Scientist: A phenylalanine sits in a loop of our target, a partitioning protein from Pseudomonadaceae, offering a flat, oily ring to a binder. I want to compare variants of a 64-residue minibinder against that surface.

The target sequence is: MNTAAFASVAAYLLAMAVTAPEPVGLTVGVTTIVDVQQHYTIIDRIGTSYTGGPVLNLSEWEINIDGVTDIQLAFNAEGILDVATVKADKLHLDEVLNGLSNQLQISADQSSLGFENVTFMSGTIEVVVESHPLDPQFTVNYISAGFKHARIQAQRQYA

The starting binder is: GRIVAIEFRLGPFLDISFFYDEDEDPDVFREKYFDELKENYPDYFKDDEMIDLLLDYILDLLRD

Computed backbone of the complex, before any changes:
């Protein structure tokens, strides 16, 4: 059982946003699919990412943090984590936004009409907090520069 | 007219791009995207109210 080093959803999500080594367990641009397979329970493979690797759904029970409801990971063709997405109960949203604002620079804020859409930068990692009016949960996406570039290239194929 | 683009992240691996012609009637824009969202993303937009809220949000971002 992976004993959580984090007292709360906010502490966990902040640790993932700050360049933290192994205690977080999931570091975009560093963590490999082998690392994940060895330390987490994968409950589903849900697709292929824009950077050529699998998209995996993890059991949130391995994180053992009350309020985290979904964890999805996208890998590139070399098996490096390109995107981590964590979904959590909206009860924790304000604490997460405050914590991220205290440690990272806001690069964009498109929050309006009950939608939250705030982007922070942690080095080259983009951290996007999203919340929608009718969803009881919110999402934090940890996005590598490589994934962002590949997604832009993919979108231009349809233009 | 000038085309303005707004991206909305629908999930970890999907963005929706909204393209608004500044000369276009907002009601025409709304009708086009309402039909597109309902038809193409039914798993995400199970409720017409959510589509309406999203389109209100996108149009609000375009207000400036």
């Amino acid at each position: 059982m992976n004993t959580a080093a984090f007292a709360s959803v906010a502490a966990y999500l902040l640790a993932m946003a700050v360049t933290a080594p192994e205690p977080v367990g999931l570091t975009v641009g560093v963590t490999t699919i082998v690392d994940v397979q060895q330390h987490y329970t994968i409950i589903d493979r849900i697709g292929t990412s824009y950077t050529g690797g699998p998209v995996l759904n993890l059991s949130e029970w391995e994180i053992n943090i009350d309020g985290v409801t979904d964890i999805q990971l996208a890998f590139n063709a070399e098996g490096i984590l390109d995107v981590a997405t964590v979904k959590a109960d909206k009860l924790h949203l304000d604490e997460v936004l405050n914590g991220l604002s205290n440690q990272l620079q806001i690069s964009a804020d498109q929050s309006s009409l009950g939608f939250e859409n705030v982007t922070f930068m942690s080095g080259t990692i983009e951290v996007v907090v999203e919340s929608h009016p009718l969803d009881p949960q919110f999402t934090v996406n940890y996005i590598s520069a490589g994934f962002k570039h590949a997604r832009i290239q993919a979108q231009r194929q349809y233009a | 007219g000038r085309i303005v683009a707004i991206e909305f992240r629908l999930g970890p691996f999907l963005d929706i791009s909204f393209f608004y012609d500044e000369d276009e009637d907002p009601d025409v824009f709304r009708e086009k995207y309402f039909d597109e969202l309902k038809e193409n993303y039914p798993d995400y937009f199970k409720d017409d109210e959510m589509i309406d809220l999203l389109l209100d949000y996108i149009l609000d971002l375009l207000r400036d």

Colleague: Every structure and outcome here is a computed prediction, untested by experiment. The starting binder has no reliable placement on the target, so its contacts are unknown.

Scientist: Take valine in place of Phe8, in the binder's first strand. Does it tighten or loosen the modelled complex?

Colleague: Neither; the prediction is about the same. The binder still has no settled position with the smaller side chain, and Phe8 stays.

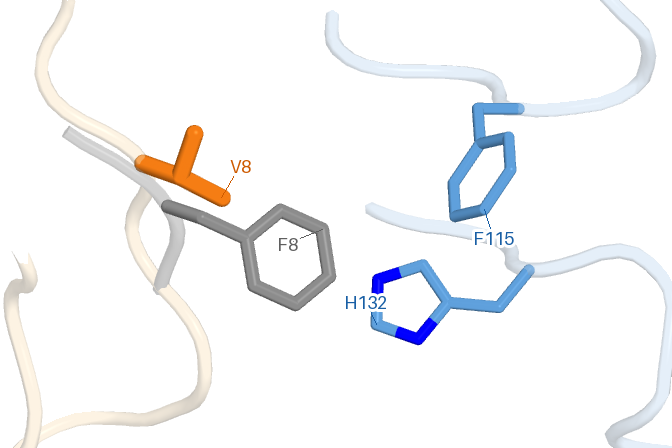
Valine in place of Phe8 with target Phe115 and His132, showing the old side chain in gray, the new in orange and the target's residues in blue. Throughout, dashed lines are the polar contacts of just the one model drawn; the discussion ignores those that don't recur across predictions.

Scientist: Next come glutamine in place of Phe13, in a binder loop, and isoleucine in place of Tyr57, in its second helix. True or false: the pair weakens predicted binding.

Colleague: True, it becomes weaker. There are no dependable contacts to explain why, and neither swap can be blamed alone. Both are dropped.

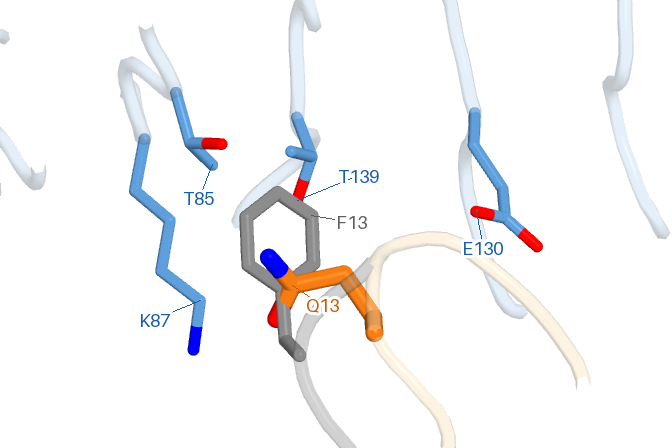
Glutamine in place of Phe13, with the old binder laid onto the new pose and target Thr85, Lys87, Glu130 and Thr139 drawn.

Scientist: Tell me whether serine in place of Phe13, by itself, gains or loses predicted affinity.

Colleague: Neither; it is essentially unchanged. The placement remains uncertain, and the start is still the best design so far.

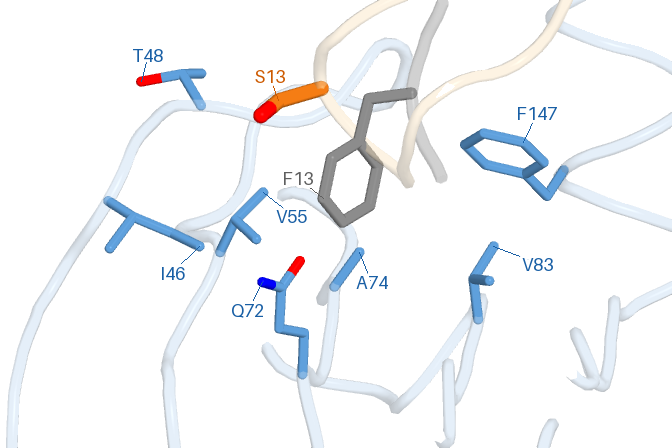
Serine in place of Phe13, with target residues including Thr48, Val55 and Phe147.

Scientist: Consider tyrosine in place of Ile6, in the first strand, with arginine in place of Leu61, in the second helix. Does this variant enhance predicted binding?

Colleague: Yes, greatly. The binder now takes a definite position, with its Tyr6 hydrogen-bonding to target Gln110 and its Arg61 lying against the same residue. Polar groups plausibly suit that glutamine's amide better than hydrocarbon does, though the credit belongs to the pair. Both swaps carry forward.

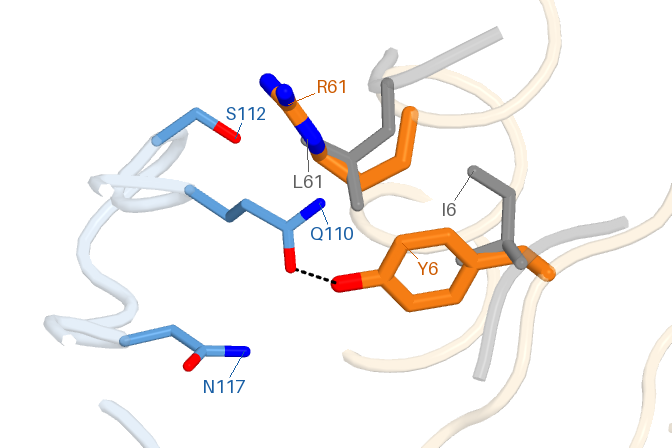
Tyrosine in place of Ile6 and arginine in place of Leu61, with target Gln110, Ser112 and Asn117.

Scientist: In that design, binder Tyr57 rests against the target's loop phenylalanine, Phe115, and hydrogen-bonds to target Asn117 and the backbone of Gln110. Does methionine in place of Tyr57 tighten or loosen the modelled complex?

Colleague: It loosens it sharply, and the binder loses its defined position. Methionine is hydrophobic but has neither ring nor hydroxyl, so it probably cannot combine packing and hydrogen bonding as tyrosine does. Tyr57 stays.

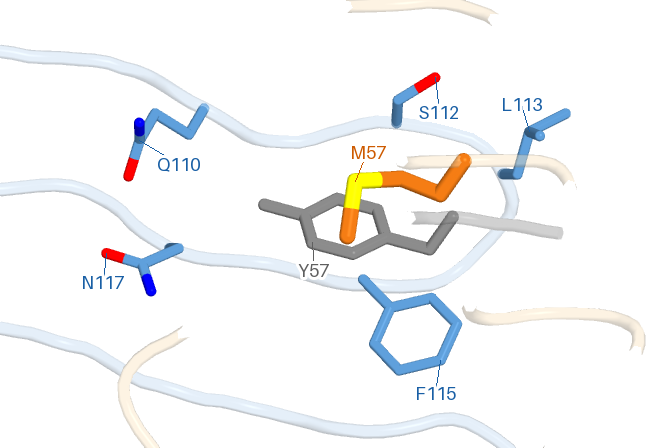
Methionine in place of Tyr57, with target residues including Gln110, Phe115 and Asn117.

Scientist: On the same helix, Leu54 touches target Phe115, and Arg61 touches target Gln110. True or false: phenylalanine in place of Leu54, with glutamate in place of Arg61, is expected to make a weaker binder.

Colleague: True, far weaker, with no trustworthy placement left. Either the added bulk at 54 or the shorter, oppositely charged side chain at 61 could be responsible, and this variant cannot separate them. Neither is kept.

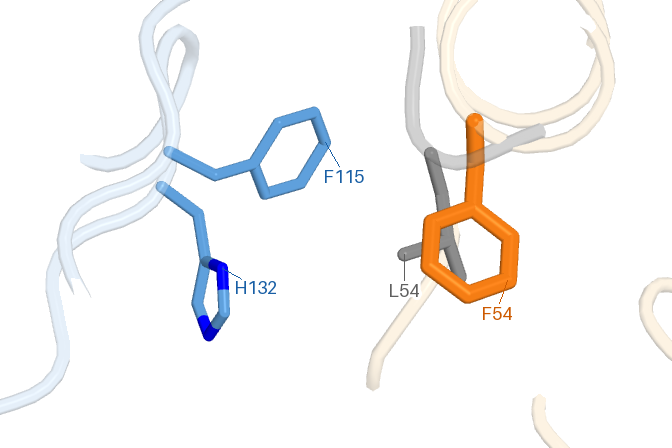
Phenylalanine in place of Leu54, with target Phe115 and His132.

Scientist: Pro12, in the binder's loop, only grazes target Tyr50, Gln72, Val83, Thr85 and Phe147. Tell me whether aspartate in place of Pro12 gains or loses computed affinity.

Colleague: It loses a great deal, and the binder no longer settles on the site. Light contact can be deceptive: proline restricts the backbone and may hold the loop in shape, while aspartate would bring a charge to a partly hydrophobic patch. Pro12 remains.

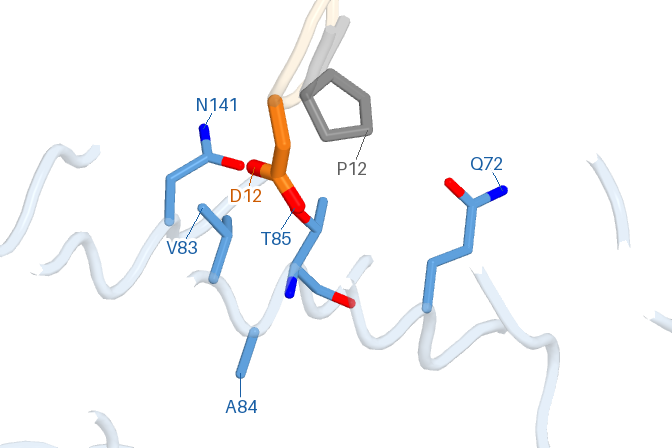
Aspartate in place of Pro12, with the variant laid onto the earlier design's pose and target residues including Gln72, Val83 and Thr85.

Scientist: Binder Tyr6 hydrogen-bonds to target Gln110. Does phenylalanine in place of Tyr6 enhance predicted binding?

Colleague: No, it is about level. The ring lies against Gln110 without the hydrogen bond, and binder Tyr44 gains one to target Asp135. The hydroxyl at 6 therefore seems dispensable here, but with no advantage to the swap, Tyr6 is retained.

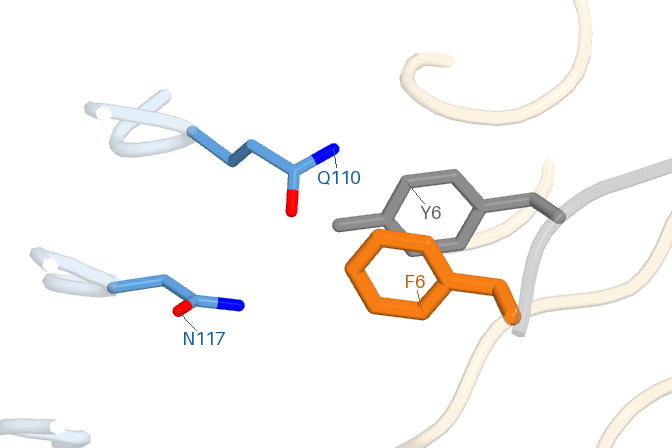
Phenylalanine in place of Tyr6, with target Gln110 and Asn117.

Scientist: Glu7, in the binder's first strand, brushes target Gln155, and Leu14, in its second, brushes target Tyr50. Do aspartate in place of Glu7 and valine in place of Leu14 tighten or loosen the modelled complex?

Colleague: Neither; it hardly changes. Asp7 has no lasting contact, while Val14 lightly meets target Tyr50 and Arg151. Shortening these side chains probably matters little because their contacts are marginal. The best design so far stands.

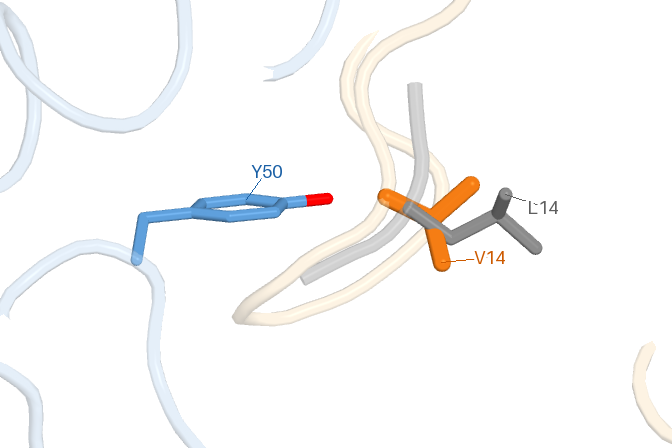
Valine in place of Leu14, with target Tyr50.

Scientist: Leu53, in the second helix, nestles against target Phe115, His132 and Leu134. True or false: glutamate in place of Leu53 weakens predicted binding.

Colleague: True, and by a wide margin. The binder's position becomes uncertain. Burying a carboxylate among those largely nonpolar side chains would mean stripping away its water for little return, which likely explains the loss. Leu53 stays.

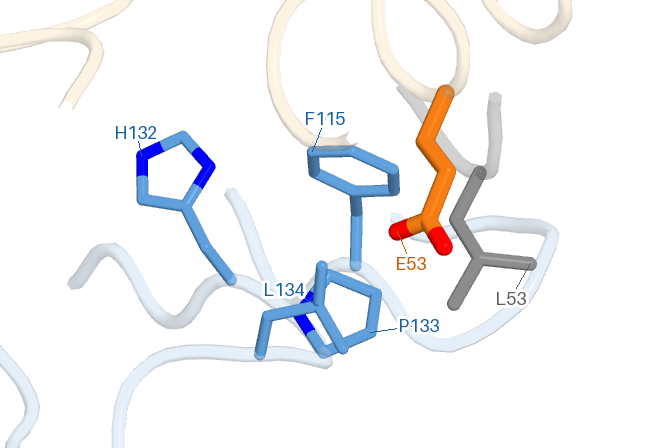
Glutamate in place of Leu53, with target Phe115, His132, Pro133 and Leu134.

Scientist: Return to binder Leu54, against target Phe115. Tell me whether phenylalanine in place of Leu54, now alone, gains or loses predicted affinity.

Colleague: Neither; it is much the same, so Leu54 remains. The new ring still meets Phe115, binder Arg9 gains a salt bridge to target Glu126, and binder Pro12 sits more snugly on target Val83. Since phenylalanine is tolerated, the earlier paired loss points to glutamate at 61, alone or in combination.

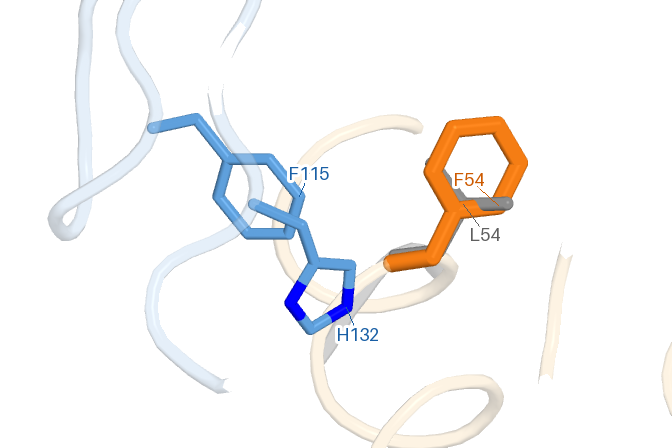
Phenylalanine in place of Leu54, with target Phe115 and His132.

Scientist: At that same contact with Phe115, does valine in place of Leu54 enhance modelled binding?

Colleague: No, it reduces it, and the swap is dropped. Valine still reaches Phe115, but other contacts shift. Binder Phe8 now meets target Phe115 and His132, and binder Leu53 trades target His132 for Pro133. Binder Met50 loses its backbone hydrogen bond to His132, and binder Asp15 its packing against target Arg151. A short, beta-branched residue may seat this helix less well than leucine or phenylalanine.

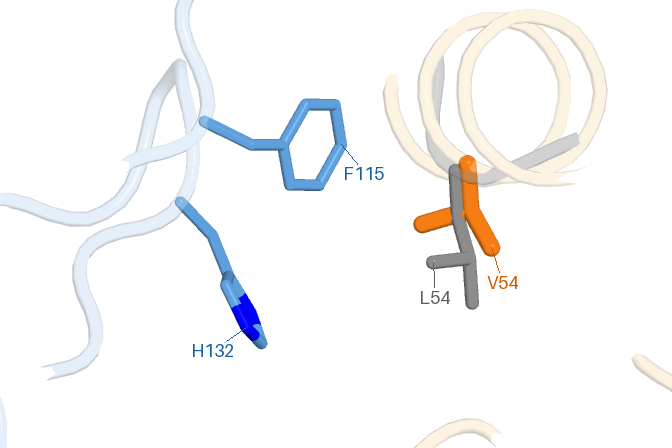
Valine in place of Leu54, with target Phe115 and His132.

Scientist: In the best design so far, Phe8 makes no consistent target contact. Does tyrosine in place of Phe8 tighten or loosen the computed complex?

Colleague: It tightens it, and Tyr8 carries forward. The tyrosine only skims target Phe115, while binder Arg9 gains a salt bridge with target Glu130. The benefit may be indirect, through the seating of the strand, since so faint a touch explains little.

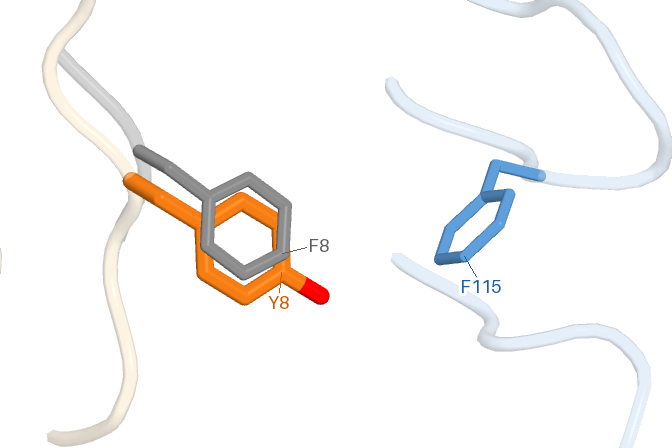
Tyrosine in place of Phe8, with target Phe115.

Scientist: With Tyr8 skimming Phe115, binder Arg61 now just brushes target Gln110 and Ser112. True or false: phenylalanine in place of Tyr8, with histidine in place of Arg61, weakens predicted binding.

Colleague: True, it becomes much weaker. Phe8 again lacks a steady contact, although His61 lies against Gln110 and hydrogen-bonds to its backbone. Those contacts don't explain so large a loss. Giving up Tyr8 probably costs something, and histidine may add to it. Both swaps are discarded.

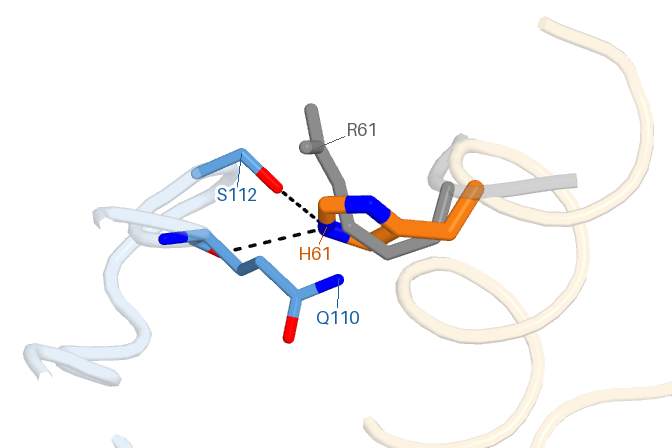
Histidine in place of Arg61, with target Gln110 and Ser112.

Scientist: Binder Arg9 forms its salt bridge with target Glu130 but also sits near the like charge of target Arg151. Tell me whether serine in place of Arg9 gains or loses expected affinity.

Colleague: Neither; it barely shifts. Serine makes only glancing contact with both. Losing an attraction and relieving a repulsion may roughly cancel, and Arg9 stays.

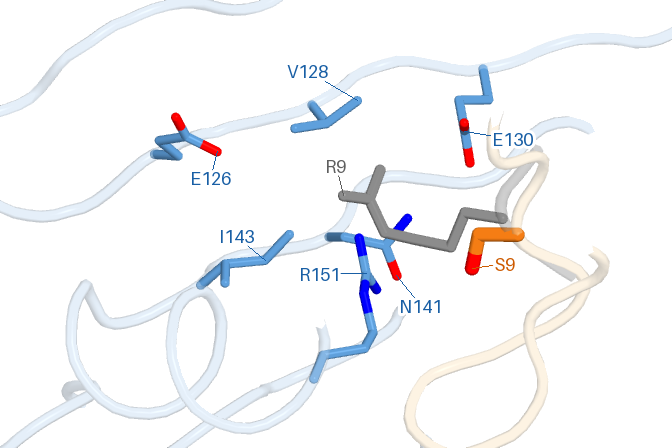
Serine in place of Arg9, with target residues including Glu126, Glu130 and Arg151.

Scientist: Phe13, in the binder's loop, now leans on target Val55 and makes a backbone hydrogen bond to target Tyr50. Does serine in place of Phe13 enhance predicted binding in this setting?

Colleague: Yes, greatly, and it is kept. Serine fits against target Ser49 and Phe147 and hydrogen-bonds to the backbone of Tyr50, while binder Tyr6 gains a hydrogen bond to target Asn117. A small polar residue probably lets the loop fit more closely. The same swap does nothing for the starting binder, perhaps because it helps only once the rest of the interface is in place.

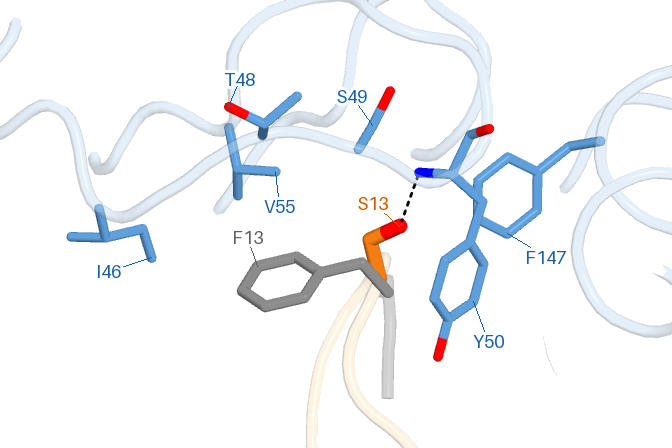
Serine in place of Phe13, with target residues including Ser49, Tyr50, Val55 and Phe147.

Scientist: Which design comes out best overall?

Colleague: That one, which differs from the start by Tyr6, Tyr8, Ser13 and Arg61. Its interface is confidently modelled, and it is predicted to bind far better than the start.

Its sequence is: GRIVAYEYRLGPSLDISFFYDEDEDPDVFREKYFDELKENYPDYFKDDEMIDLLLDYILDRLRD

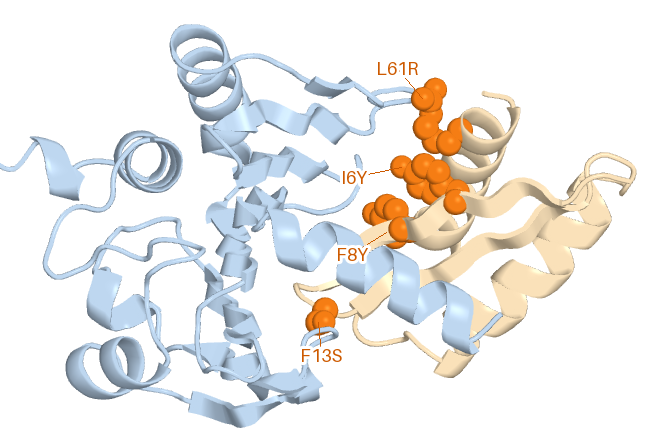
The whole final complex, with the target in pale blue, the binder in pale orange and the side chains that differ from the start as orange spheres.

Scientist: So what does this target want from a binder?

Colleague: The predictions favor a helix with a hydrophobic face, with binder Met50, Leu53 and Leu54 covering the patch formed by target Phe115, His132 and Leu134. Binder Tyr57 adds a ring against Phe115 and hydrogen bonds to Gln110 and Asn117. Nearby, they favor arginine at binder position 61, an aromatic ring at 6 and tyrosine at 8.

Across the site, they favor proline at 12 and a small polar serine at 13, while binder Asp15 hydrogen-bonds to target Tyr50 and pairs with target Arg151, though no variant tests it. Binder positions 7, 9 and 14 look more forgiving, and 54 accepts leucine or phenylalanine. The predictions argue against a negative charge at 12 or 53, valine at 54, methionine at 57, and probably glutamate or histidine at 61.